The target was 6-carboxy-5,6,7,8-tetrahydropterin synthase from a Deltaproteobacteria bacterium, an enzyme on the bacterial route to queuosine. The sequence used may be one domain of it.

Target sequence: MFRVTQELRLCYGHRLLGHPGKCARLHGHNARVFLVLRAASVDAKGMVIDFDVLEQRARRYLDEALDHRMLLQQGDPACAALAGIGETFVALEVPPTAENLAKLIFEQLLRAGLPLAEVRLEEQPGSTASYGSP

The binder was a nanobody, numbered here sequentially from its first residue.

Starting binder sequence: QVQLQESGGGLVQPGGSLTLSCAASGYTAGIALMGWFRQAPGKENEGVAAISITFGRTTYADSVKGRFTISRDNAKDTVYLRMNSLKPEDTAIYYCASKLLLTVPTNEYDYWGQGTQVTVSS

Computed backbone of the complex, before any changes:
Amino acid sequence: MFRVTQELRLCYGHRLLGHPGKCARLHGHNARVFLVLRAASVDAKGMVIDFDVLEQRARRYLDEALDHRMLLQQGDPACAALAGIGETFVALEVPPTAENLAKLIFEQLLRAGLPLAEVRLEEQPGSTASYGSP
Amino acid sequence: QVQLQESGGGLVQPGGSLTLSCAASGYTAGIALMGWFRQAPGKENEGVAAISITFGRTTYADSVKGRFTISRDNAKDTVYLRMNSLKPEDTAIYYCASKLLLTVPTNEYDYWGQGTQVTVSS
Repeated sequence: MFRVTQELRLCYGHRLLGHPGKCARLHGHNARVFLVLRAASVDAKGMVIDFDVLEQRARRYLDEALDHRMLLQQGDPACAALAGIGETFVALEVPPTAENLAKLIFEQLLRAGLPLAEVRLEEQPGSTASYGSP
Repeated sequence: QVQLQESGGGLVQPGGSLTLSCAASGYTAGIALMGWFRQAPGKENEGVAAISITFGRTTYADSVKGRFTISRDNAKDTVYLRMNSLKPEDTAIYYCASKLLLTVPTNEYDYWGQGTQVTVSS
């Protein structure tokens, strides 16, 4: 099996409501997103995917939906505060954990036409959450 | 730009069943939520059911709980509304709608289909 991996940067803010530690405060990450594809064969040009196509489609989604955004759970009091000053944000029905964000990115990039095997999200060095097909 | 196409409407007897489909096409990345609304003649548009595309959480109007089931097939960019135990009061044009992940202060849905007629009568 061939495997290719593309790294992208993602900047976002969030918090985890009810967390007993500092993650309950609004904070941000300069995160790394790893996009993994697997294939049994390569195309006529010897590629699993053109890395420029992979990067362009993934960057478009990340920039439009997540990059430089505040990612909050629905019902977080911060949502009403941001709306009150006219700010946009992302509201998820689940906690905006690295695990749920990895799943979100994976499934939305599939809809963007990227046949990913996995997304890995590293919020800080050494801490990675992954989601993908077996 | 997202396009939504409903299908599966028709005429059915009271107590019958129908399944509506809504296929999304175009640039569908970034859709967070898809749902169904309906409008009967002379009435305001009302929400029927919605489903989170990534996380699967569902919501239903009280008038349809236990009778209608919303589901999704993400590989096909399609959501379904299975409607059982249909009543004359369910007669309406049913619209599919989608909401993007990025939230603005309003709760408006971003894209709408053209609608499919459901008629429940003897």

The site combined a helical face (R60, Y61, E64 and A65, then N100, K103, L104, E107, Q108 and R111) with an edge strand (V90, A91, L92) and nearby loops carrying R69, Q74, T88, F89, E93 and V94. It was therefore a mixed surface, with charged groups around greasy patches.

In the starting model, CDR1 lay along the helices, with Y27 against R60. In CDR2, F55 sat among target residues E93, V94, N100, K103 and L104. In CDR3, L101 reached L66, V90 and L104, while T103 paired with F89 through the backbone. Framework residue D77 formed a salt bridge with R111.

All structures and all shifts in binding below were computed; none was measured. Each round was compared with the best design so far, the baseline.

## Round 1: I53D/L101Y

I53, in CDR2, rested against the target's R111. L101, in CDR3, filled a greasy spot formed by L66, V90 and L104.

The I53D/L101Y variant was predicted to bind the target worse, so the baseline stayed. D53 did gain a salt bridge with R111 and a hydrogen bond to Q108, but Y101 now met only L92 and L104. The new polar contacts perhaps did not repay the lost greasy ones, though the pair cannot be separated.

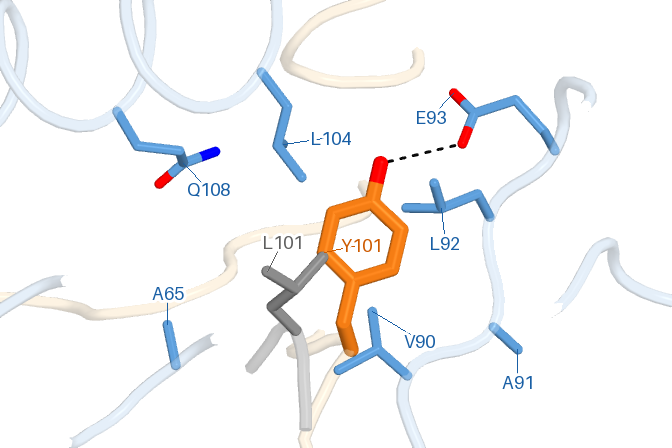
Close-up of L101Y near target residues A65, V90, L92 and L104, with the old side chain in gray, the new one in orange and the target in blue. In every panel, a dashed line is a polar contact in that particular model; the text goes by what most predictions agree on, which may be fewer bonds.

## Round 2: S52H/F55W

Both changes fell in CDR2. S52 hydrogen-bonded to E93, and F55 nestled among E93, V94, N100, K103 and L104.

The binder bearing S52H/F55W was predicted to engage the target far less tightly than the baseline did, and it was dropped. The model gave no reliable placement for either new side chain, so there were no contacts to interpret. A bulkier ring at 55 may have been too large for its surroundings, but S52H could equally have been at fault.

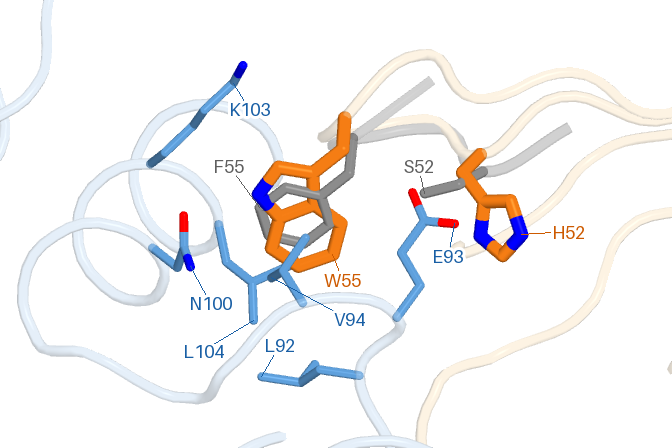
Close-up of F55W and S52H near target residues E93, V94, N100, K103 and L104.

## Round 3: I53F/P105R

I53 again started against R111. P105, late in CDR3, only grazed A83.

The model suggested that I53F/P105R left affinity for the target lower than before, and the baseline was kept. F53 still lay on R111, and R105 made only marginal contact, with F89. V104 gained T88, but Y27 lost R60, F55 lost L104 and L101 lost L66. The larger ring at 53 may have disturbed its neighbors without adding a contact of its own.

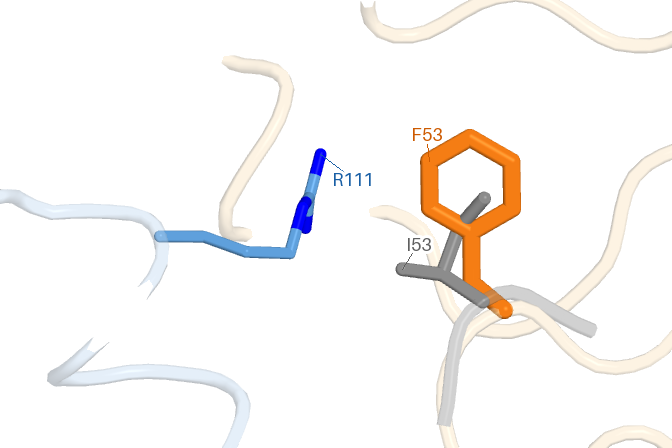
Close-up of I53F beside target residue R111.

## Round 4: Y27R/L101I

Y27, in CDR1, lay against R60, and L101 held its place by L66, V90 and L104.

According to the prediction, the Y27R/L101I variant bound the target far worse than the baseline, which went forward unchanged. R27 formed a salt bridge with E64 but gave up the contact with R60. I101 touched A65 and V90, and L102 lost T88. Putting a positive charge near R60 was probably unfavorable, although L101I may have contributed.

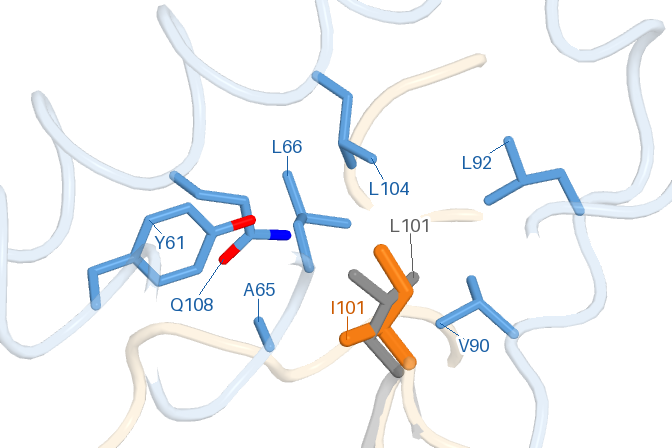
Close-up of L101I near target residues A65, L66, V90 and L104.

## Round 5: A29Y/I31V/S52Y/T103I

A29 touched A112, and the backbone of I31 hydrogen-bonded to Q108. S52 bonded to E93, while T103 paired with F89 through the backbone and lay against it.

The A29Y/I31V/S52Y/T103I variant's affinity for the target was estimated to be higher than that of the baseline, and all four changes were carried forward. Y29 now lay on E64, and V31 kept its backbone bond and added R111. Y52 covered E93 without the old hydrogen bond, and I103 kept both contacts with F89. T54 gained a hydrogen bond to Q108, while L101 lost L66. The two tyrosines probably helped by offering more surface, but no single change can take the credit.

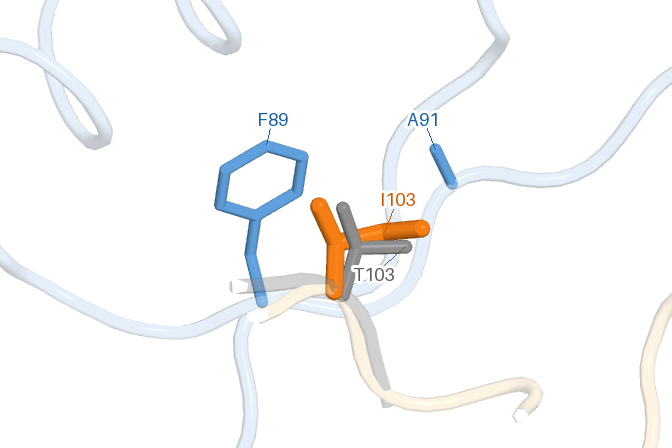
Close-up of T103I near target residues F89 and A91.

## Round 6: L102M/I103Y

Both positions were in CDR3. L102 touched R69, T88 and F89, and I103 paired with F89.

The L102M/I103Y variant was predicted to bind the target about as well, so the baseline was retained. M102 kept R69 and T88 but lost F89, while Y103 preserved both the backbone pairing and the contact with F89. The similar contacts probably account for the similar result.

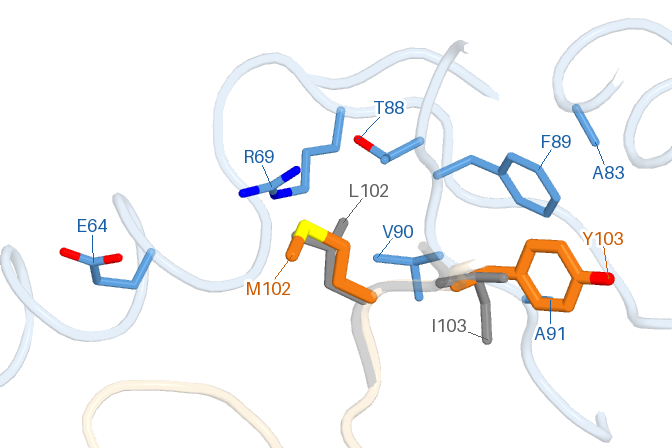
Close-up of L102M and I103Y near target residues R69, T88, F89 and A91.

## Round 7: Y29E/G30R/L102P/P105L

Y29 lay on E64, and G30 passed close to the helices with little contact. L102 covered R69, T88 and F89, and P105 skimmed A83 and G86.

The binder bearing these four changes was predicted to engage the target far less tightly than the baseline did, and none was kept. There were gains: R30 formed a salt bridge with E64, E29 reached Y61 and A112, and L105 met C79 and F89. However, P102 kept only R69, and T54 lost its bond to Q108. A negative charge at 29, close to E64, was likely unwelcome, though the other three changes cloud the picture.

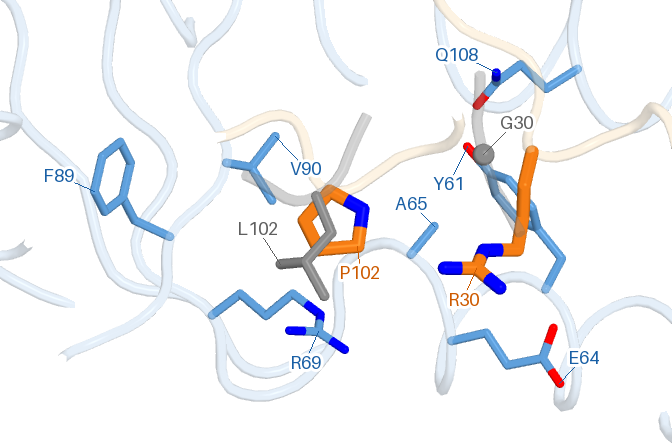
Close-up of L102P and G30R near target residues Y61, E64, R69 and F89.

## Round 8: Y52F/V104Y

Y52 covered E93. V104, in CDR3, made only slight contact with T88.

The model suggested that Y52F/V104Y left affinity for the target higher than before, and both changes joined the baseline. F52 reached Q74 as well as E93. Y104 paired with F89 through the backbone and lay across F89 and A91. G30 also gained backbone pairing with Q108, and P105 settled on A83. The broad ring at 104 probably suited the greasy strand edge, although Y52F came with it.

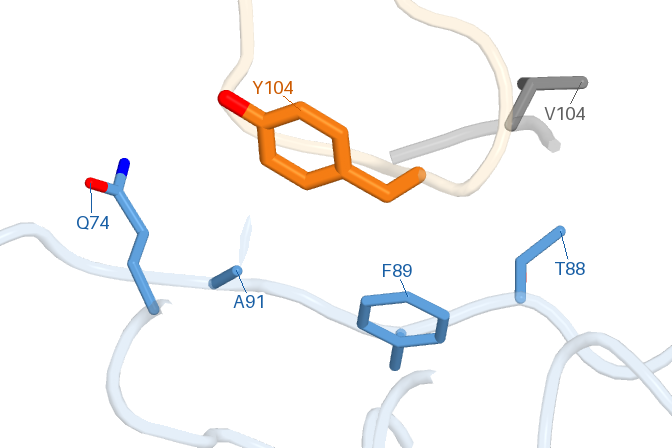
Close-up of V104Y near target residues T88, F89 and A91.

## Round 9: Y29D/F55N/G56N/L102R

By now Y29 touched Y61 and E64 and hydrogen-bonded to E64. F55 kept its five neighbors, and G56 just met E93. L102 paired with A91 through the backbone and lay on L92.

According to the prediction, the Y29D/F55N/G56N/L102R variant bound the target much worse than the baseline, which stood. The modelled placement was too uncertain to read contacts from. Small, polar N55 could not replace the greasy surface of F55, which may be part of the reason.

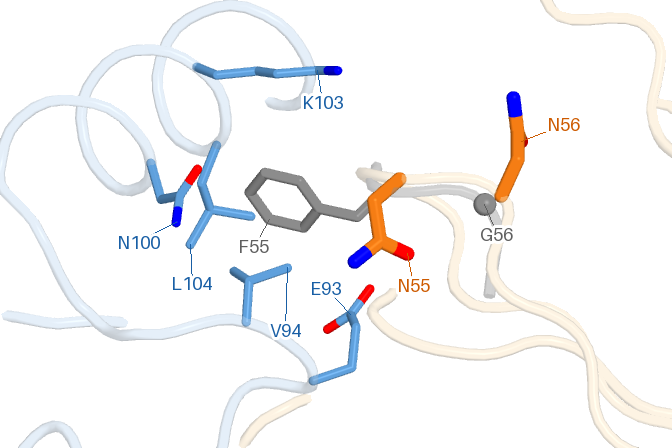
Close-up of F55N and G56N, with the variant laid onto the earlier design's pose, near target residues E93, V94, N100, K103 and L104.

## Round 10: Y29I/F55K

The same two anchors changed again: Y29 on Y61 and E64, and F55 among E93, V94, N100, K103 and L104.

The Y29I/F55K variant's affinity for the target was estimated to be far lower than that of the baseline, so neither change was adopted. Once more the model could not place the binder with confidence. K55 would have brought a positive charge toward K103, a plausible cost, but Y29I was not tested apart from it.

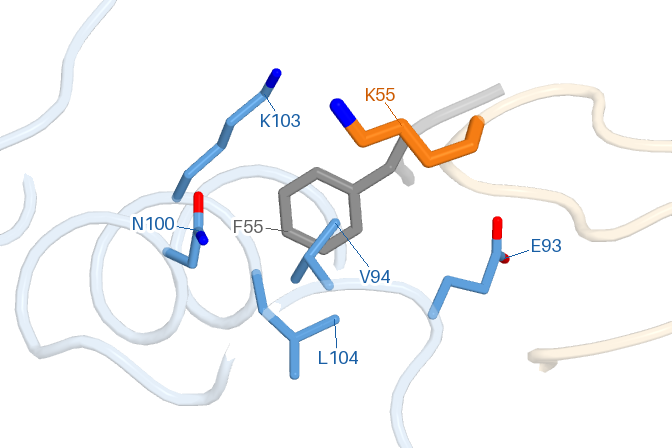
Close-up of F55K near target residues E93, V94, N100, K103 and L104.

## Round 11: Y29F/F52W/G56E/R57K

Y29 held Y61 and E64, and F52 covered Q74 and E93. G56 hardly met E93, while the side chain of R57 bonded to the backbone of E93.

The Y29F/F52W/G56E/R57K variant was predicted to bind the target about as well, and the baseline did not move. F29 kept its contacts but not the hydrogen bond, and W52 kept both of its partners. E56 found no steady contact, and K57 bonded to Q74 instead. F55 gained a backbone bond to E93, while G30 and T54 lost their bonds to Q108. Gains and losses may simply have balanced.

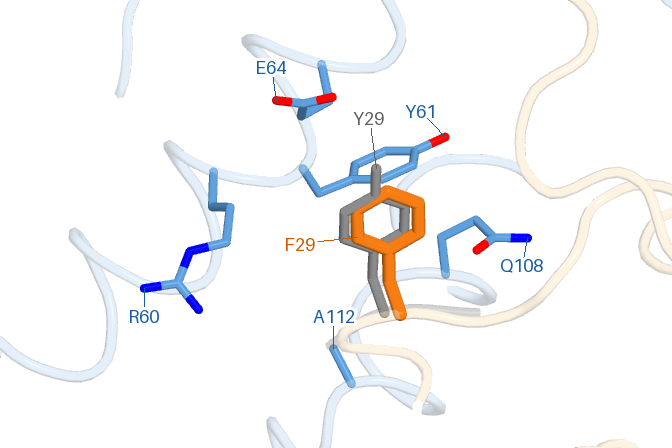
Close-up of Y29F near target residues R60, Y61 and E64.

## Round 12: Y29W/F52S

Y29 again began on Y61 and E64, with its hydrogen bond to E64. F52 lay over Q74 and E93.

The binder bearing Y29W/F52S was predicted to engage the target less tightly than the baseline did, and it was set aside. W29 touched R60, Y61 and E64 but lacked the hydrogen bond. S52 bonded to E93 yet lost Q74. T28 also lost R60, and L102 lost L92. Trading an aromatic ring for small serine at 52 probably cost useful surface, though W29 may share the blame.

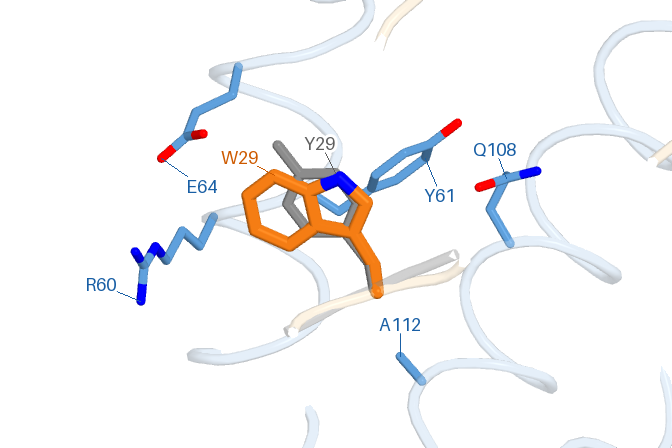
Close-up of Y29W near target residues R60, Y61 and E64.

## Round 13: F52Y/T54V

F52 covered Q74 and E93. T54 lay against K103, L104 and E107 and hydrogen-bonded to Q108.

The model suggested that F52Y/T54V left affinity for the target higher than before, and both changes were carried forward. Y52 kept its contacts and added a hydrogen bond to Q74. V54 gave up the bond to Q108 but lay against that residue as well as K103, L104 and E107. The ring with a polar group at 52 probably suited Q74, though the share owed to V54 is unknown.

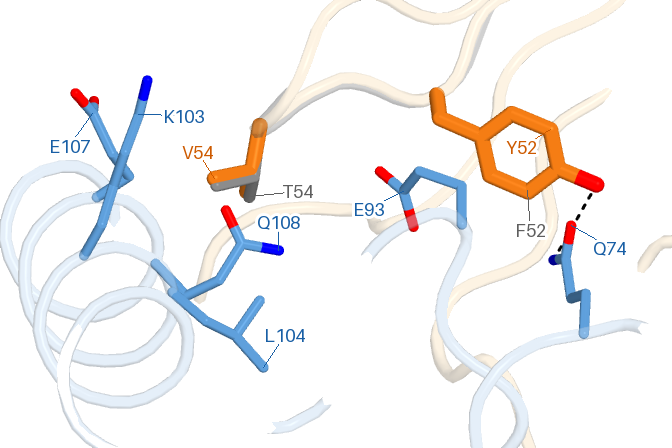
Close-up of T54V and F52Y near target residues Q74, E93, K103, L104, E107 and Q108.

## Round 14: T28P/L101M/I103L/Y104D

T28 touched R60, L101 lay on E64 and A65, and I103 lay on R69. Y104 paired with F89 and covered F89 and A91.

According to the prediction, the T28P/L101M/I103L/Y104D variant bound the target worse than the baseline, which was kept. P28, M101 and L103 held the same contacts as before. D104 kept its pairing with F89 but lost A91, and V31 lost its backbone bond to Q108. A small, charged side chain was probably a poor substitute for the ring at 104.

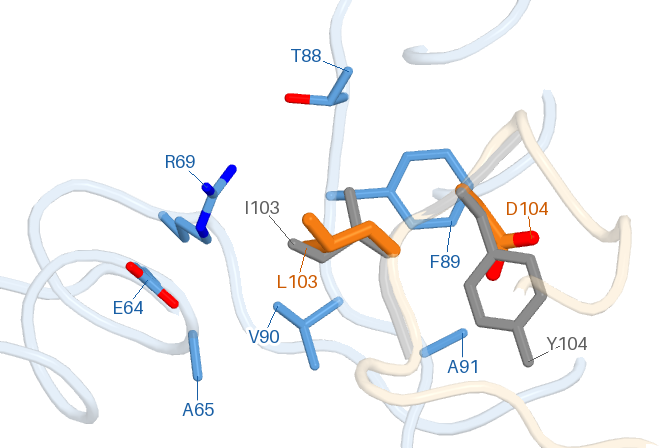
Close-up of Y104D and I103L near target residues R69, T88, F89 and A91.

## Round 15: A32T/R57K/L102I/P105Y

A32 skimmed Q108, and R57 bonded to Q74 and lay on E93. L102 paired with A91 and covered L92, and P105 touched A83 and T88.

The A32T/R57K/L102I/P105Y variant's affinity for the target was estimated to be far lower than that of the baseline, and nothing was adopted. I102 moved to R69, losing A91 and L92. K57 only brushed E93, and Y105 kept T88 alone. Y27 gained E64 as Y29 let go of it. The loss of L102's greasy contact with the strand was probably costly, but four changes came together.

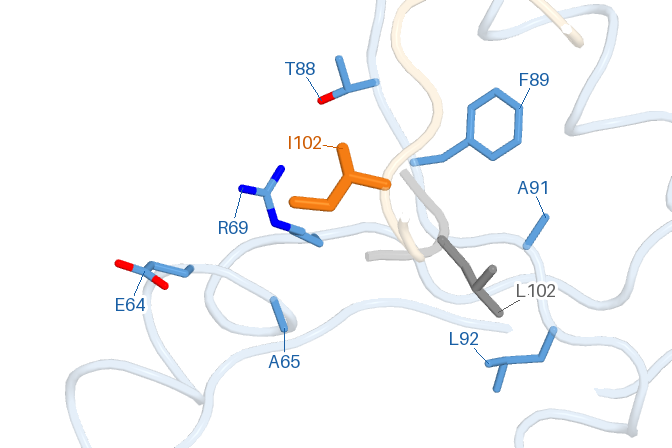
Close-up of L102I near target residues R69, A91 and L92.

## Round 16: G30L/Y52F/F55L/Y104T

G30 bonded to Q108 through its backbone, and Y52 bonded to Q74 and covered E93. F55 kept its five neighbors, and Y104 held F89 and A91.

The G30L/Y52F/F55L/Y104T variant was predicted to bind the target far worse, so the baseline stayed as it was. No trustworthy placement emerged. F52 had served in an earlier baseline, so it alone is unlikely to explain the drop. The lost rings at 55 and 104 are likelier causes, but they were not separated from G30L.

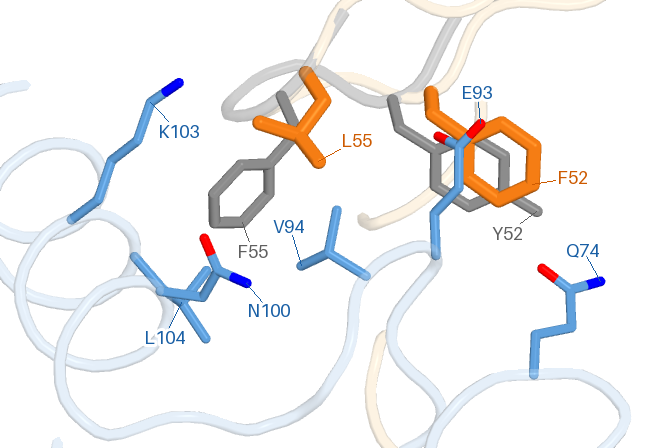
Close-up of F55L and Y52F near target residues Q74, E93, V94, N100, K103 and L104.

## The final design

The best design was the one reached in round 13. It carried A29Y, I31V, S52Y, T54V, T103I and V104Y relative to the start, and was predicted to bind far better. Whether it truly binds is unknown.

Final binder sequence: QVQLQESGGGLVQPGGSLTLSCAASGYTYGVALMGWFRQAPGKENEGVAAIYIVFGRTTYADSVKGRFTISRDNAKDTVYLRMNSLKPEDTAIYYCASKLLLIYPTNEYDYWGQGTQVTVSS

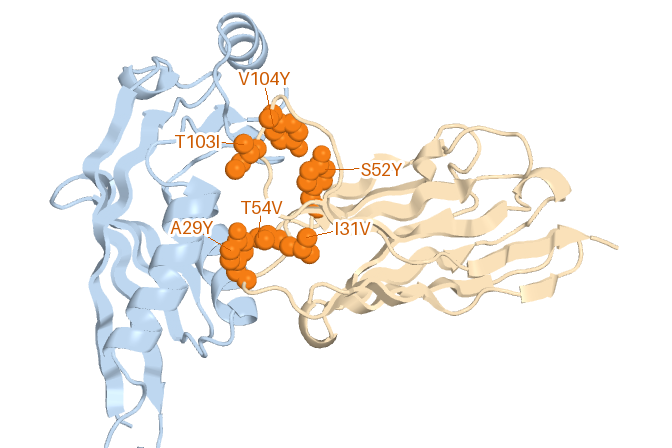
The whole final complex, with the target in pale blue, the binder in pale orange and the side chains that differ from the start as orange spheres.

## What this target wants

The predictions favor an aromatic side chain at 52, over Q74 and E93. Tyrosine, phenylalanine and tryptophan all appeared in designs that held up, while histidine and serine appeared only in weaker ones. At 55, phenylalanine among E93, V94, N100, K103 and L104 is the one to keep: tryptophan, asparagine, lysine and leucine all came with large predicted losses, though never alone. Valine at 54 is favored beside them, with the same doubt about credit.

In CDR1, tyrosine at 29 suits Y61 and E64, and phenylalanine seemed tolerable. Acids there, near E64, are best avoided. Glycine at 30 is worth keeping, since both larger replacements came in much weaker variants.

In CDR3, tyrosine at 104 suits F89 and A91, where aspartate and threonine accompanied losses. Leucine is the safer choice at 101 and 102, although methionine at 102 was tolerated once. Position 103 seems to accept isoleucine or tyrosine against its neighbors. Proline at 105 survived every challenge, but always in mixed company.

Above all, the predictions favor broad aromatic and greasy contacts, supported by a few polar bonds. An added salt bridge did not rescue any variant that lost such contacts.